The target was the bacterial protein GrpE.

Target sequence: MEEIKKEDKQENTNDDQMTNEEEINLMQKELDDAKTKSEEAMDKMLRLAAEFDNYKKRSAREYENIRKYASENIIKELLPIIDNFERGIESANELKDFNSFLNGIKLILNQMINLLEKEGVKQIKAIGETFDPNIHEAVMHINSDDYPENIVAQEFQKGYILNDRVIRPAMVAVSKGKG

Starting binder sequence: SIRESLRPQYRSLERFLDRLDGQKDEDVSRLESHADAPDVEEDVRRKRDRYDKLKEDVEALAAEVRKALESL

The predicted pose of the binder on its target:
Amino acid sequence: MEEIKKEDKQENTNDDQMTNEEEINLMQKELDDAKTKSEEAMDKMLRLAAEFDNYKKRSAREYENIRKYASENIIKELLPIIDNFERGIESANELKDFNSFLNGIKLILNQMINLLEKEGVKQIKAIGETFDPNIHEAVMHINSDDYPENIVAQEFQKGYILNDRVIRPAMVAVSKGKG
Amino acid sequence: SIRESLRPQYRSLERFLDRLDGQKDEDVSRLESHADAPDVEEDVRRKRDRYDKLKEDVEALAAEVRKALESL
């Protein structure tokens, strides 16, 4: 605390009045207090601005995740339905008794697959690719003349990625190479 | 038989359709909860359109399966 000095430099003043030096010291203290309050207000504003900026960045990331992945559950429910119809088409094509029905089903299924692609769903590449445990699930290892060791030789169930998230790995057989 | 294979698939399509409108509303609501995002209105419209088209496709698939079951 800075002490205000008194001097008798004021003319025609009562004993209760401050000296000029005391007035200057009081004014300096008030200025210092105002500067401190201004610095504290600036610090608070800077902290709030940083917190708001952090909130905005987090909110944008959350929105992007919702936009990319909100439909994941409904898409995952659809995949087994697609699988069952694809297998049914393959079996019925061998019988050739329901060509018109199968063509109708195939067209609608293709429309649904195209819709999934617009939503960001991509099929995992499997046959001929290097086995990758992040996107493939090896259910067996087989000898193969066609594929080197650690290359996917067969695909039993298609895998899918939604944007950057694997929602179902491809079920595969991995080559052991020639036996 | 083909009839025995198609009945479970038809029931799966019906169950999927029963959930579809609820899932659409949930996904739209999650997008709308970020009202300050710059593209929310367009993203909501696109999401609704895609759900509506998906519903049309699944309904068409169910209609084809039902027609096949009735002819068998």

All structures and binding effects described here were computed, not measured, and experiments might show something different.

## Candidate 1: L13M and Q23N

Both swaps fell in the binder's first helix, where L13 packed against target F85 and Q23 against target I74. Predicted binding was far weaker. The variant could not be placed reliably on the target, so its contacts gave no explanation, and neither swap could be blamed alone. The starting design remained the current lead.

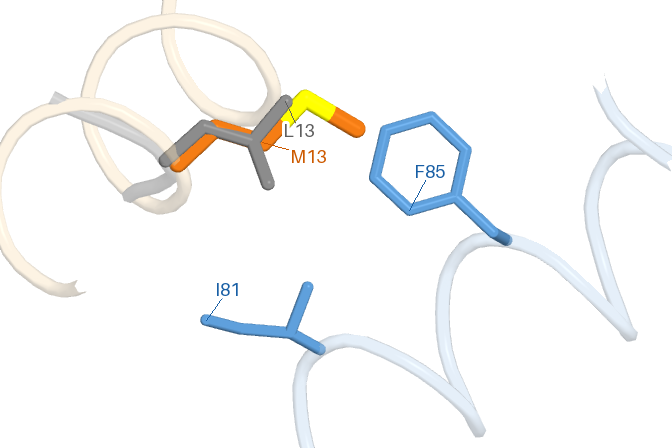
L13M near target I81 and F85, with the variant overlaid on the earlier pose, the old side chain in gray, the new in orange and target residues in blue. Throughout, dashed lines are the polar contacts of just the one model drawn; the discussion ignores those that don't recur across predictions.

## Candidate 2: R30L

Binder R30, late in the first helix, rested on target I66. With leucine there, the modelled interface was essentially unchanged, and the swap was not kept. L30 still packed on I66, suggesting that this contact used arginine's hydrocarbon stem and did not need its charge.

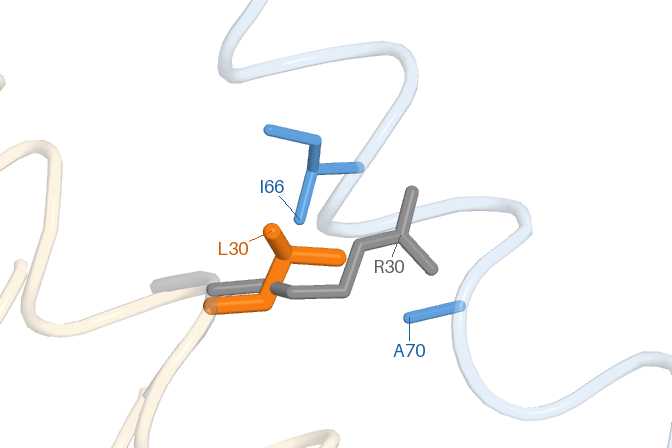
R30L with target I66 and A70.

## Candidate 3: F16Y

F16, in the binder's first helix, lay against target I74, E77, L78 and I81. Adding a hydroxyl left predicted binding about the same, and the current lead stood. Y16 kept those contacts and hydrogen-bonded to the I74 backbone. Elsewhere, binder H34 reached target S59, while binder R19 stopped packing on E77. The site apparently accepted either aromatic ring.

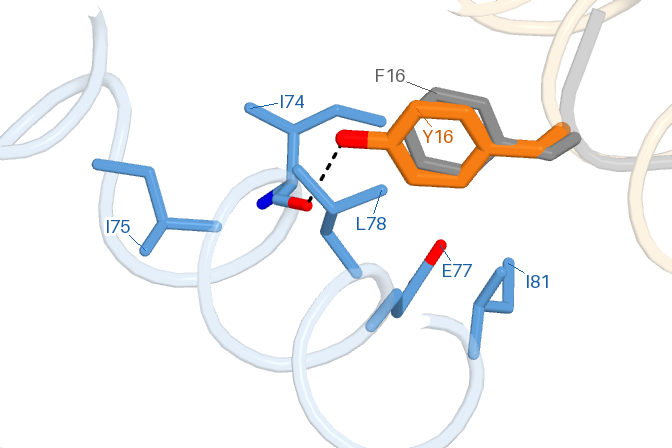
F16Y with target I74, I75, E77, L78 and I81.

## Candidate 4: R30L and H34Y

This candidate paired the swap at binder R30, beside target I66, with one at H34, which touched target Y63 from the loop between the binder's helices. The modelled interface held steady, and neither swap was retained. L30 stayed on I66, while Y34 packed on target E62, Y63 and I66 and hydrogen-bonded to E62. Broader contact here brought no evident benefit.

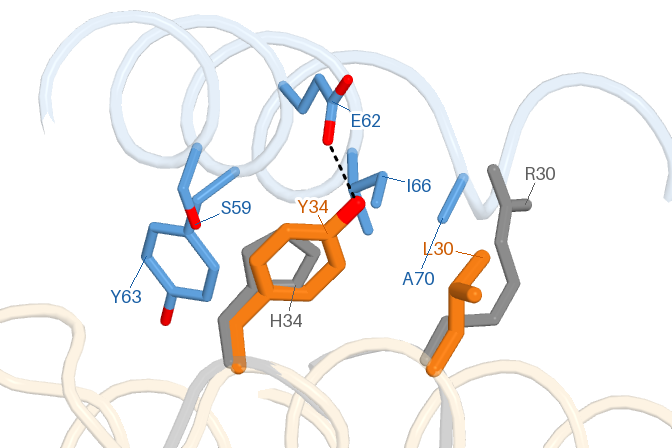
H34Y and R30L with target S59, E62, Y63, I66 and A70.

## Candidate 5: D39T

D39, in the binder's loop, only grazed target Y63. Threonine made no appreciable difference to predicted binding and was not adopted. It remained just as marginal to Y63, so the lost negative charge had probably contributed little.

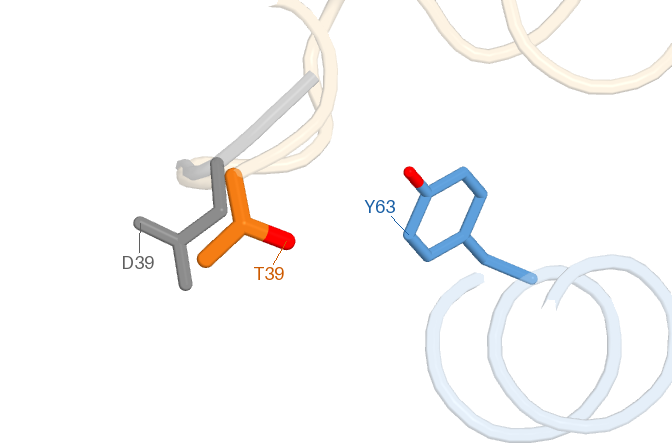
D39T with target Y63.

## Candidate 6: L61V

L61, in the binder's second helix, packed into a hydrophobic patch formed by target F85, I105 and I108. The modelled interface deteriorated sharply, and the swap was rejected.

V61 lost those partners and touched target Q111 and M112 instead. Binder L6 and L13 picked up contacts, but binder F16 left target I81, and binder D27 and K47 lost their hydrogen bonds to target S71. The shorter, beta-branched valine probably could not fill the patch, shifting how the binder sat.

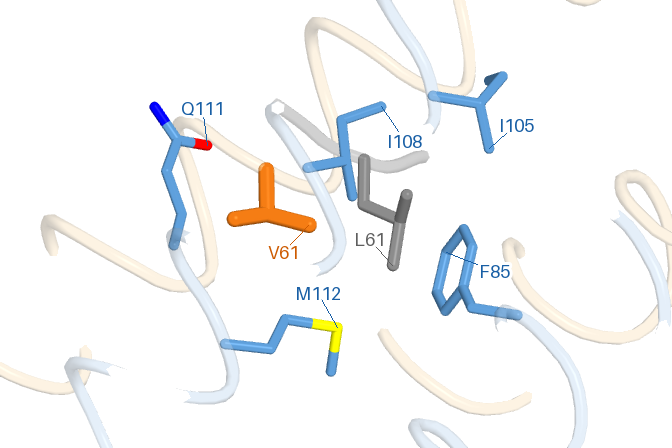
L61V with target F85, I105, I108, Q111 and M112.

## Candidate 7: V58I

Binder V58, in the second helix, made only glancing contact with target M112. Predicted binding stayed level with isoleucine, so valine was kept. The extra carbon let I58 pack on M112, but the added contact was seemingly too small to matter.

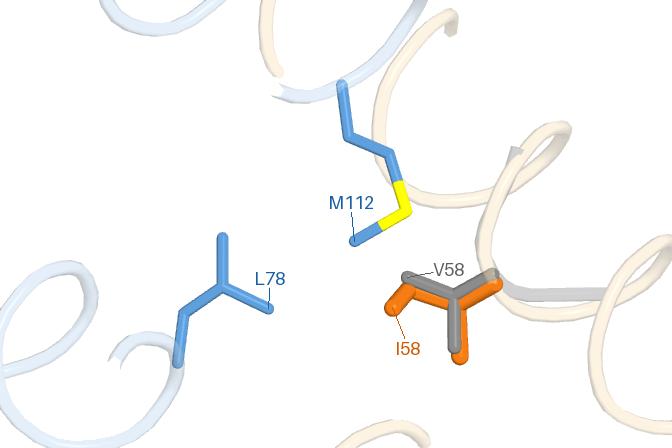
V58I with target L78 and M112.

## Candidate 8: K47H and A60G

Both swaps were in the binder's second helix. K47 hydrogen-bonded to target S71 and formed a salt bridge with target E119, while binder A60 packed on target I108. Together they made predicted binding much weaker and were discarded.

H47 touched target A70 but lost both polar links, and G60 scarcely reached I108. Binder D27 also lost its bond to S71, and binder R50 its bond to the target K118 backbone. Histidine lacks lysine's reach and dependable charge, and glycine tends to destabilize helices, so either swap could have contributed.

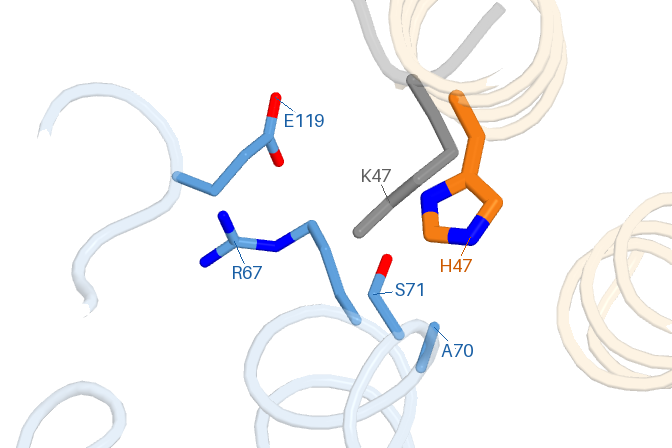
K47H with target R67, A70, S71 and E119.

## Candidate 9: R30V and A37G

Binder R30 lay on target I66, and A37, in the binder's loop, on target Y63. With both shortened, the modelled interface deteriorated, and the current lead was retained. V30 hardly reached I66, and G37 had no stable contact. Lost packing or a more flexible loop could explain the decline, though the two swaps were not tested separately.

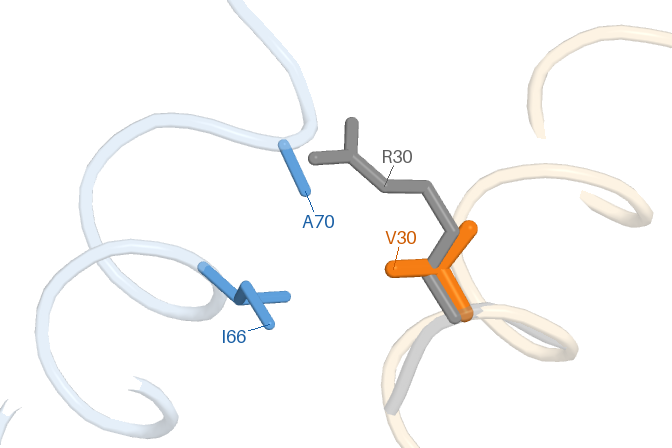
R30V with target I66 and A70.

## Candidate 10: V40I

V40, at the start of the binder's second helix, packed on target Y63. This swap left predicted binding where it was and was not carried forward. I40 kept the contact, and binder D43 also packed on Y63. Valine apparently covered the ring well enough already.

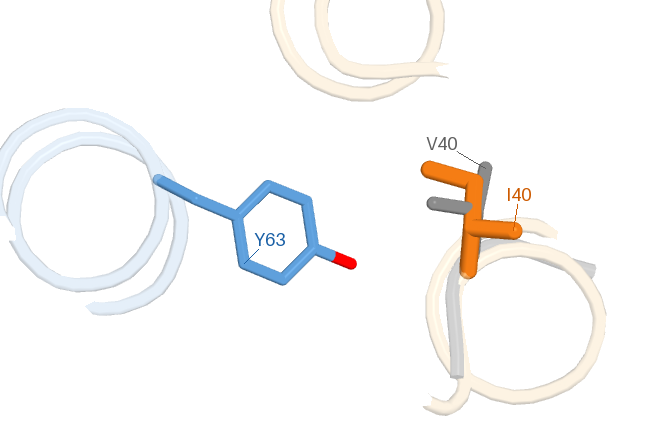
V40I with target Y63.

## Candidate 11: A37Q and E64L

A37 touched target Y63 from the binder's loop, and E64, in the binder's second helix, packed on target I105. The modelled interface improved, and this candidate became the current lead with both swaps.

Q37 hydrogen-bonded to target S59 and packed on target A60 and Y63. L64 spread across target F101, G104, I105 and I108. Leucine plausibly suited that nonpolar surface better than glutamate, whose charge is costly to bury, but the gain could not be assigned to either swap alone.

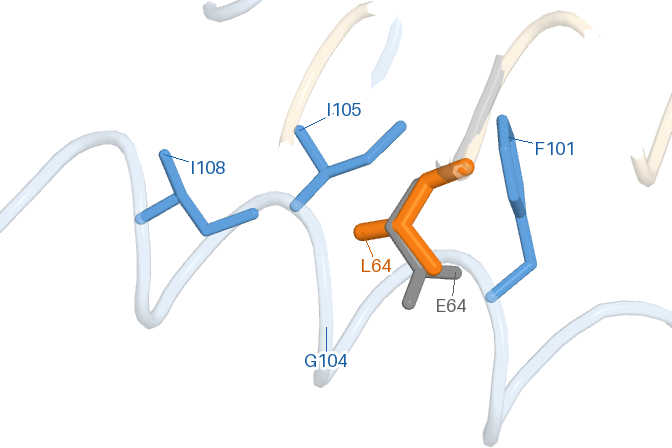
E64L with target F101, G104, I105 and I108.

## Candidate 12: R30F and L61M

Binder R30 contacted target I66, and binder L61 sat among target F85, I105 and I108. Predicted binding was weaker than for the current lead, and both swaps were dropped.

F30 stayed on I66, and M61 kept leucine's partners while adding target M112. Binder V65 gained target F101, but binder L31 lost I66 and binder D43 lost target R67. The bulky ring may have displaced its neighbors, or flexible methionine may have fitted less snugly; the contacts did not settle which.

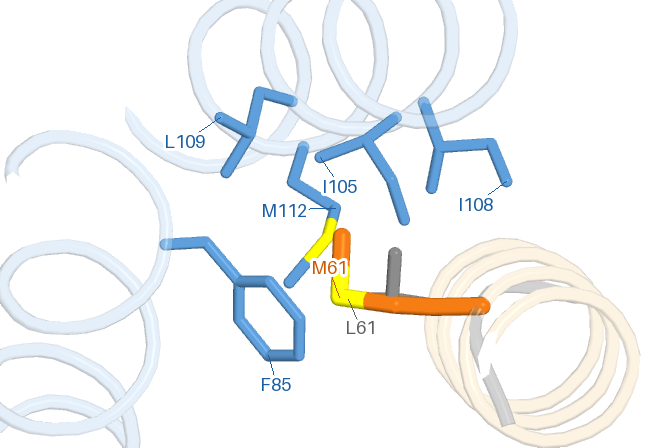
L61M with target F85, I105, I108, L109 and M112.

## Candidate 13: D39M

Binder D39, at the fringe of target Y63, was replaced by a longer, nonpolar residue. No real change in the modelled interface followed, and aspartate stayed. Like threonine, methionine only brushed Y63, suggesting that this loop position lay largely outside the interface.

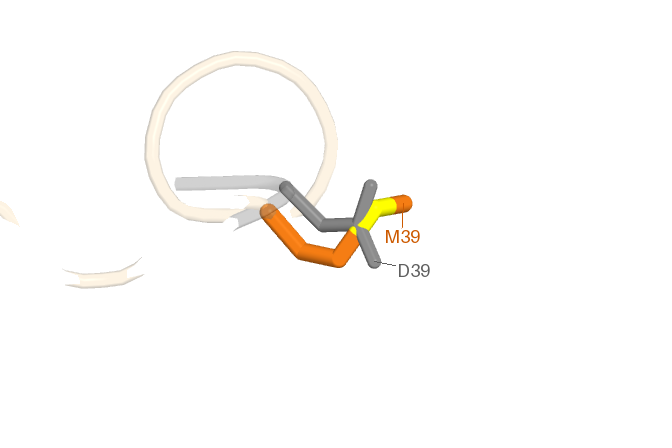
D39M, with no target residue close enough to be drawn.

## Candidate 14: R19Y

R19, in the binder's first helix, packed on target E77 and formed a salt bridge with it. The tyrosine variant matched the current lead in predicted binding and did not replace it. Y19 packed on target I74 and E77, while binder L20 lost I74 and binder D27 lost its bond to target S71. Either the salt bridge was worth little or the ring's packing offset the losses.

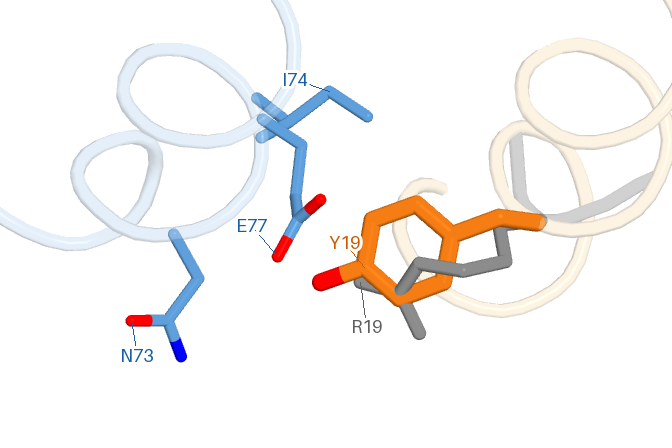
R19Y with target N73, I74 and E77.

## Candidate 15: F16A

This swap removed the ring of binder F16, which lay on target I74, E77, L78 and I81. Predicted binding became far weaker, and phenylalanine was kept.

A16 barely reached I74, L78 and I81. Binder S12 and L13 gained contact with I81, while binder D27 and K47 lost their bonds to target S71. Since tyrosine had been tolerated, the likely requirement was a large side chain to cover this mostly hydrophobic surface.

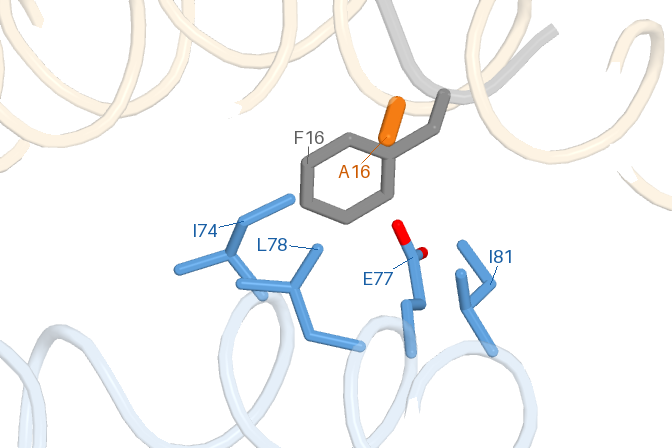
F16A with target I74, E77, L78 and I81.

## Candidate 16: A68E

A68, near the end of the binder's second helix, packed on target F101. Glutamate gave stronger predicted binding, and the swap joined A37Q and E64L in the current lead.

E68 still packed on F101 and formed no salt bridge with the target. Binder I2 and L72 both left target F98, and I2 moved onto target G88 and L102. This repacking of the binder's ends may have helped, but the contacts did not show why glutamate was favored.

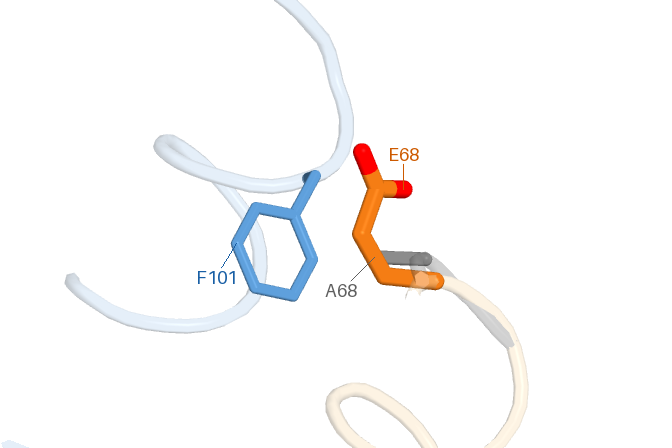
A68E with target F101.

## Candidate 17: Q37I

Q37, in the binder's loop, hydrogen-bonded to target S59 and packed on target A60 and Y63. The modelled interface neither improved nor deteriorated with isoleucine, and glutamine was retained. I37 kept the packing without the hydrogen bond, implying that the bond was dispensable.

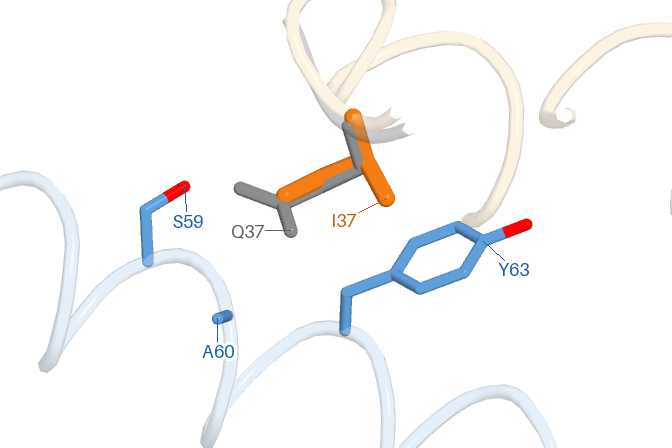
Q37I with target S59, A60 and Y63.

## Candidate 18: E26R

E26, in the binder's first helix, had no persistent contact with the target. Reversing its charge left predicted binding much as before, and the swap was not kept. R26 also made no lasting contact, consistent with a solvent-facing position.

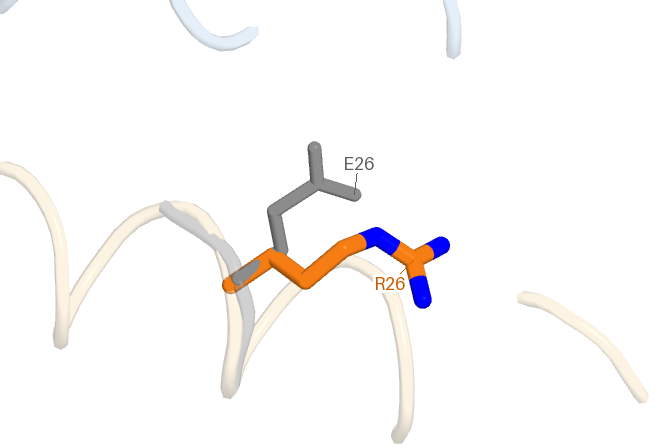
E26R, with no target residue near enough to be shown.

## Final design and target preferences

The best design was candidate 16, carrying A37Q, E64L and A68E. Its interface was modelled with confidence, and its predicted binding was far stronger than that of the starting design.

Final binder sequence: SIRESLRPQYRSLERFLDRLDGQKDEDVSRLESHADQPDVEEDVRRKRDRYDKLKEDVEALAALVRKELESL

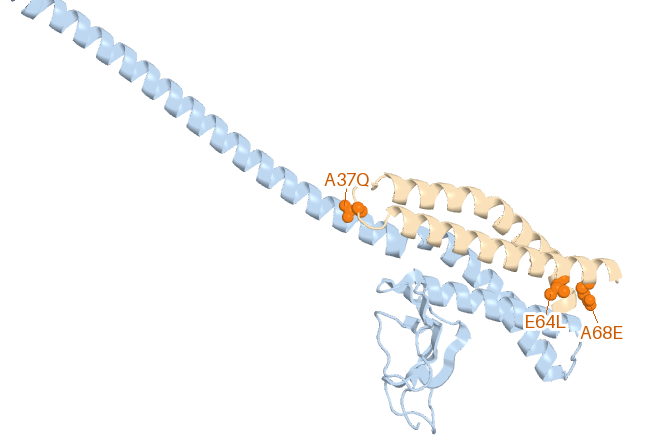
The whole final complex, with the target in pale blue, the binder in pale orange and side chains that differ from the start as orange spheres.

The predictions favored well-fitted cover of the target's hydrophobic helical surfaces. Binder position 16 needed a large side chain, phenylalanine or tyrosine, against target I74, L78 and I81. Position 61 did best with leucine against target F85, I105 and I108. The preferred design extended that cover with binder L64 and placed binder E68 beside target F101.

Around target Y63 and I66, the predictions allowed arginine or leucine at binder position 30, and glutamine or isoleucine at 37. They supported keeping binder K47, with its links to target S71 and E119, along with binder L13, Q23 and A60, although each of these was changed only as part of a pair.

The clearest thing to avoid was shrinking binder positions 16 or 61, and both candidates that introduced glycine also had weaker predicted binding. Swaps at the peripheral positions 26 and 39 offered nothing, and extra contacts at 34 or 58 were not enough to improve the modelled interface.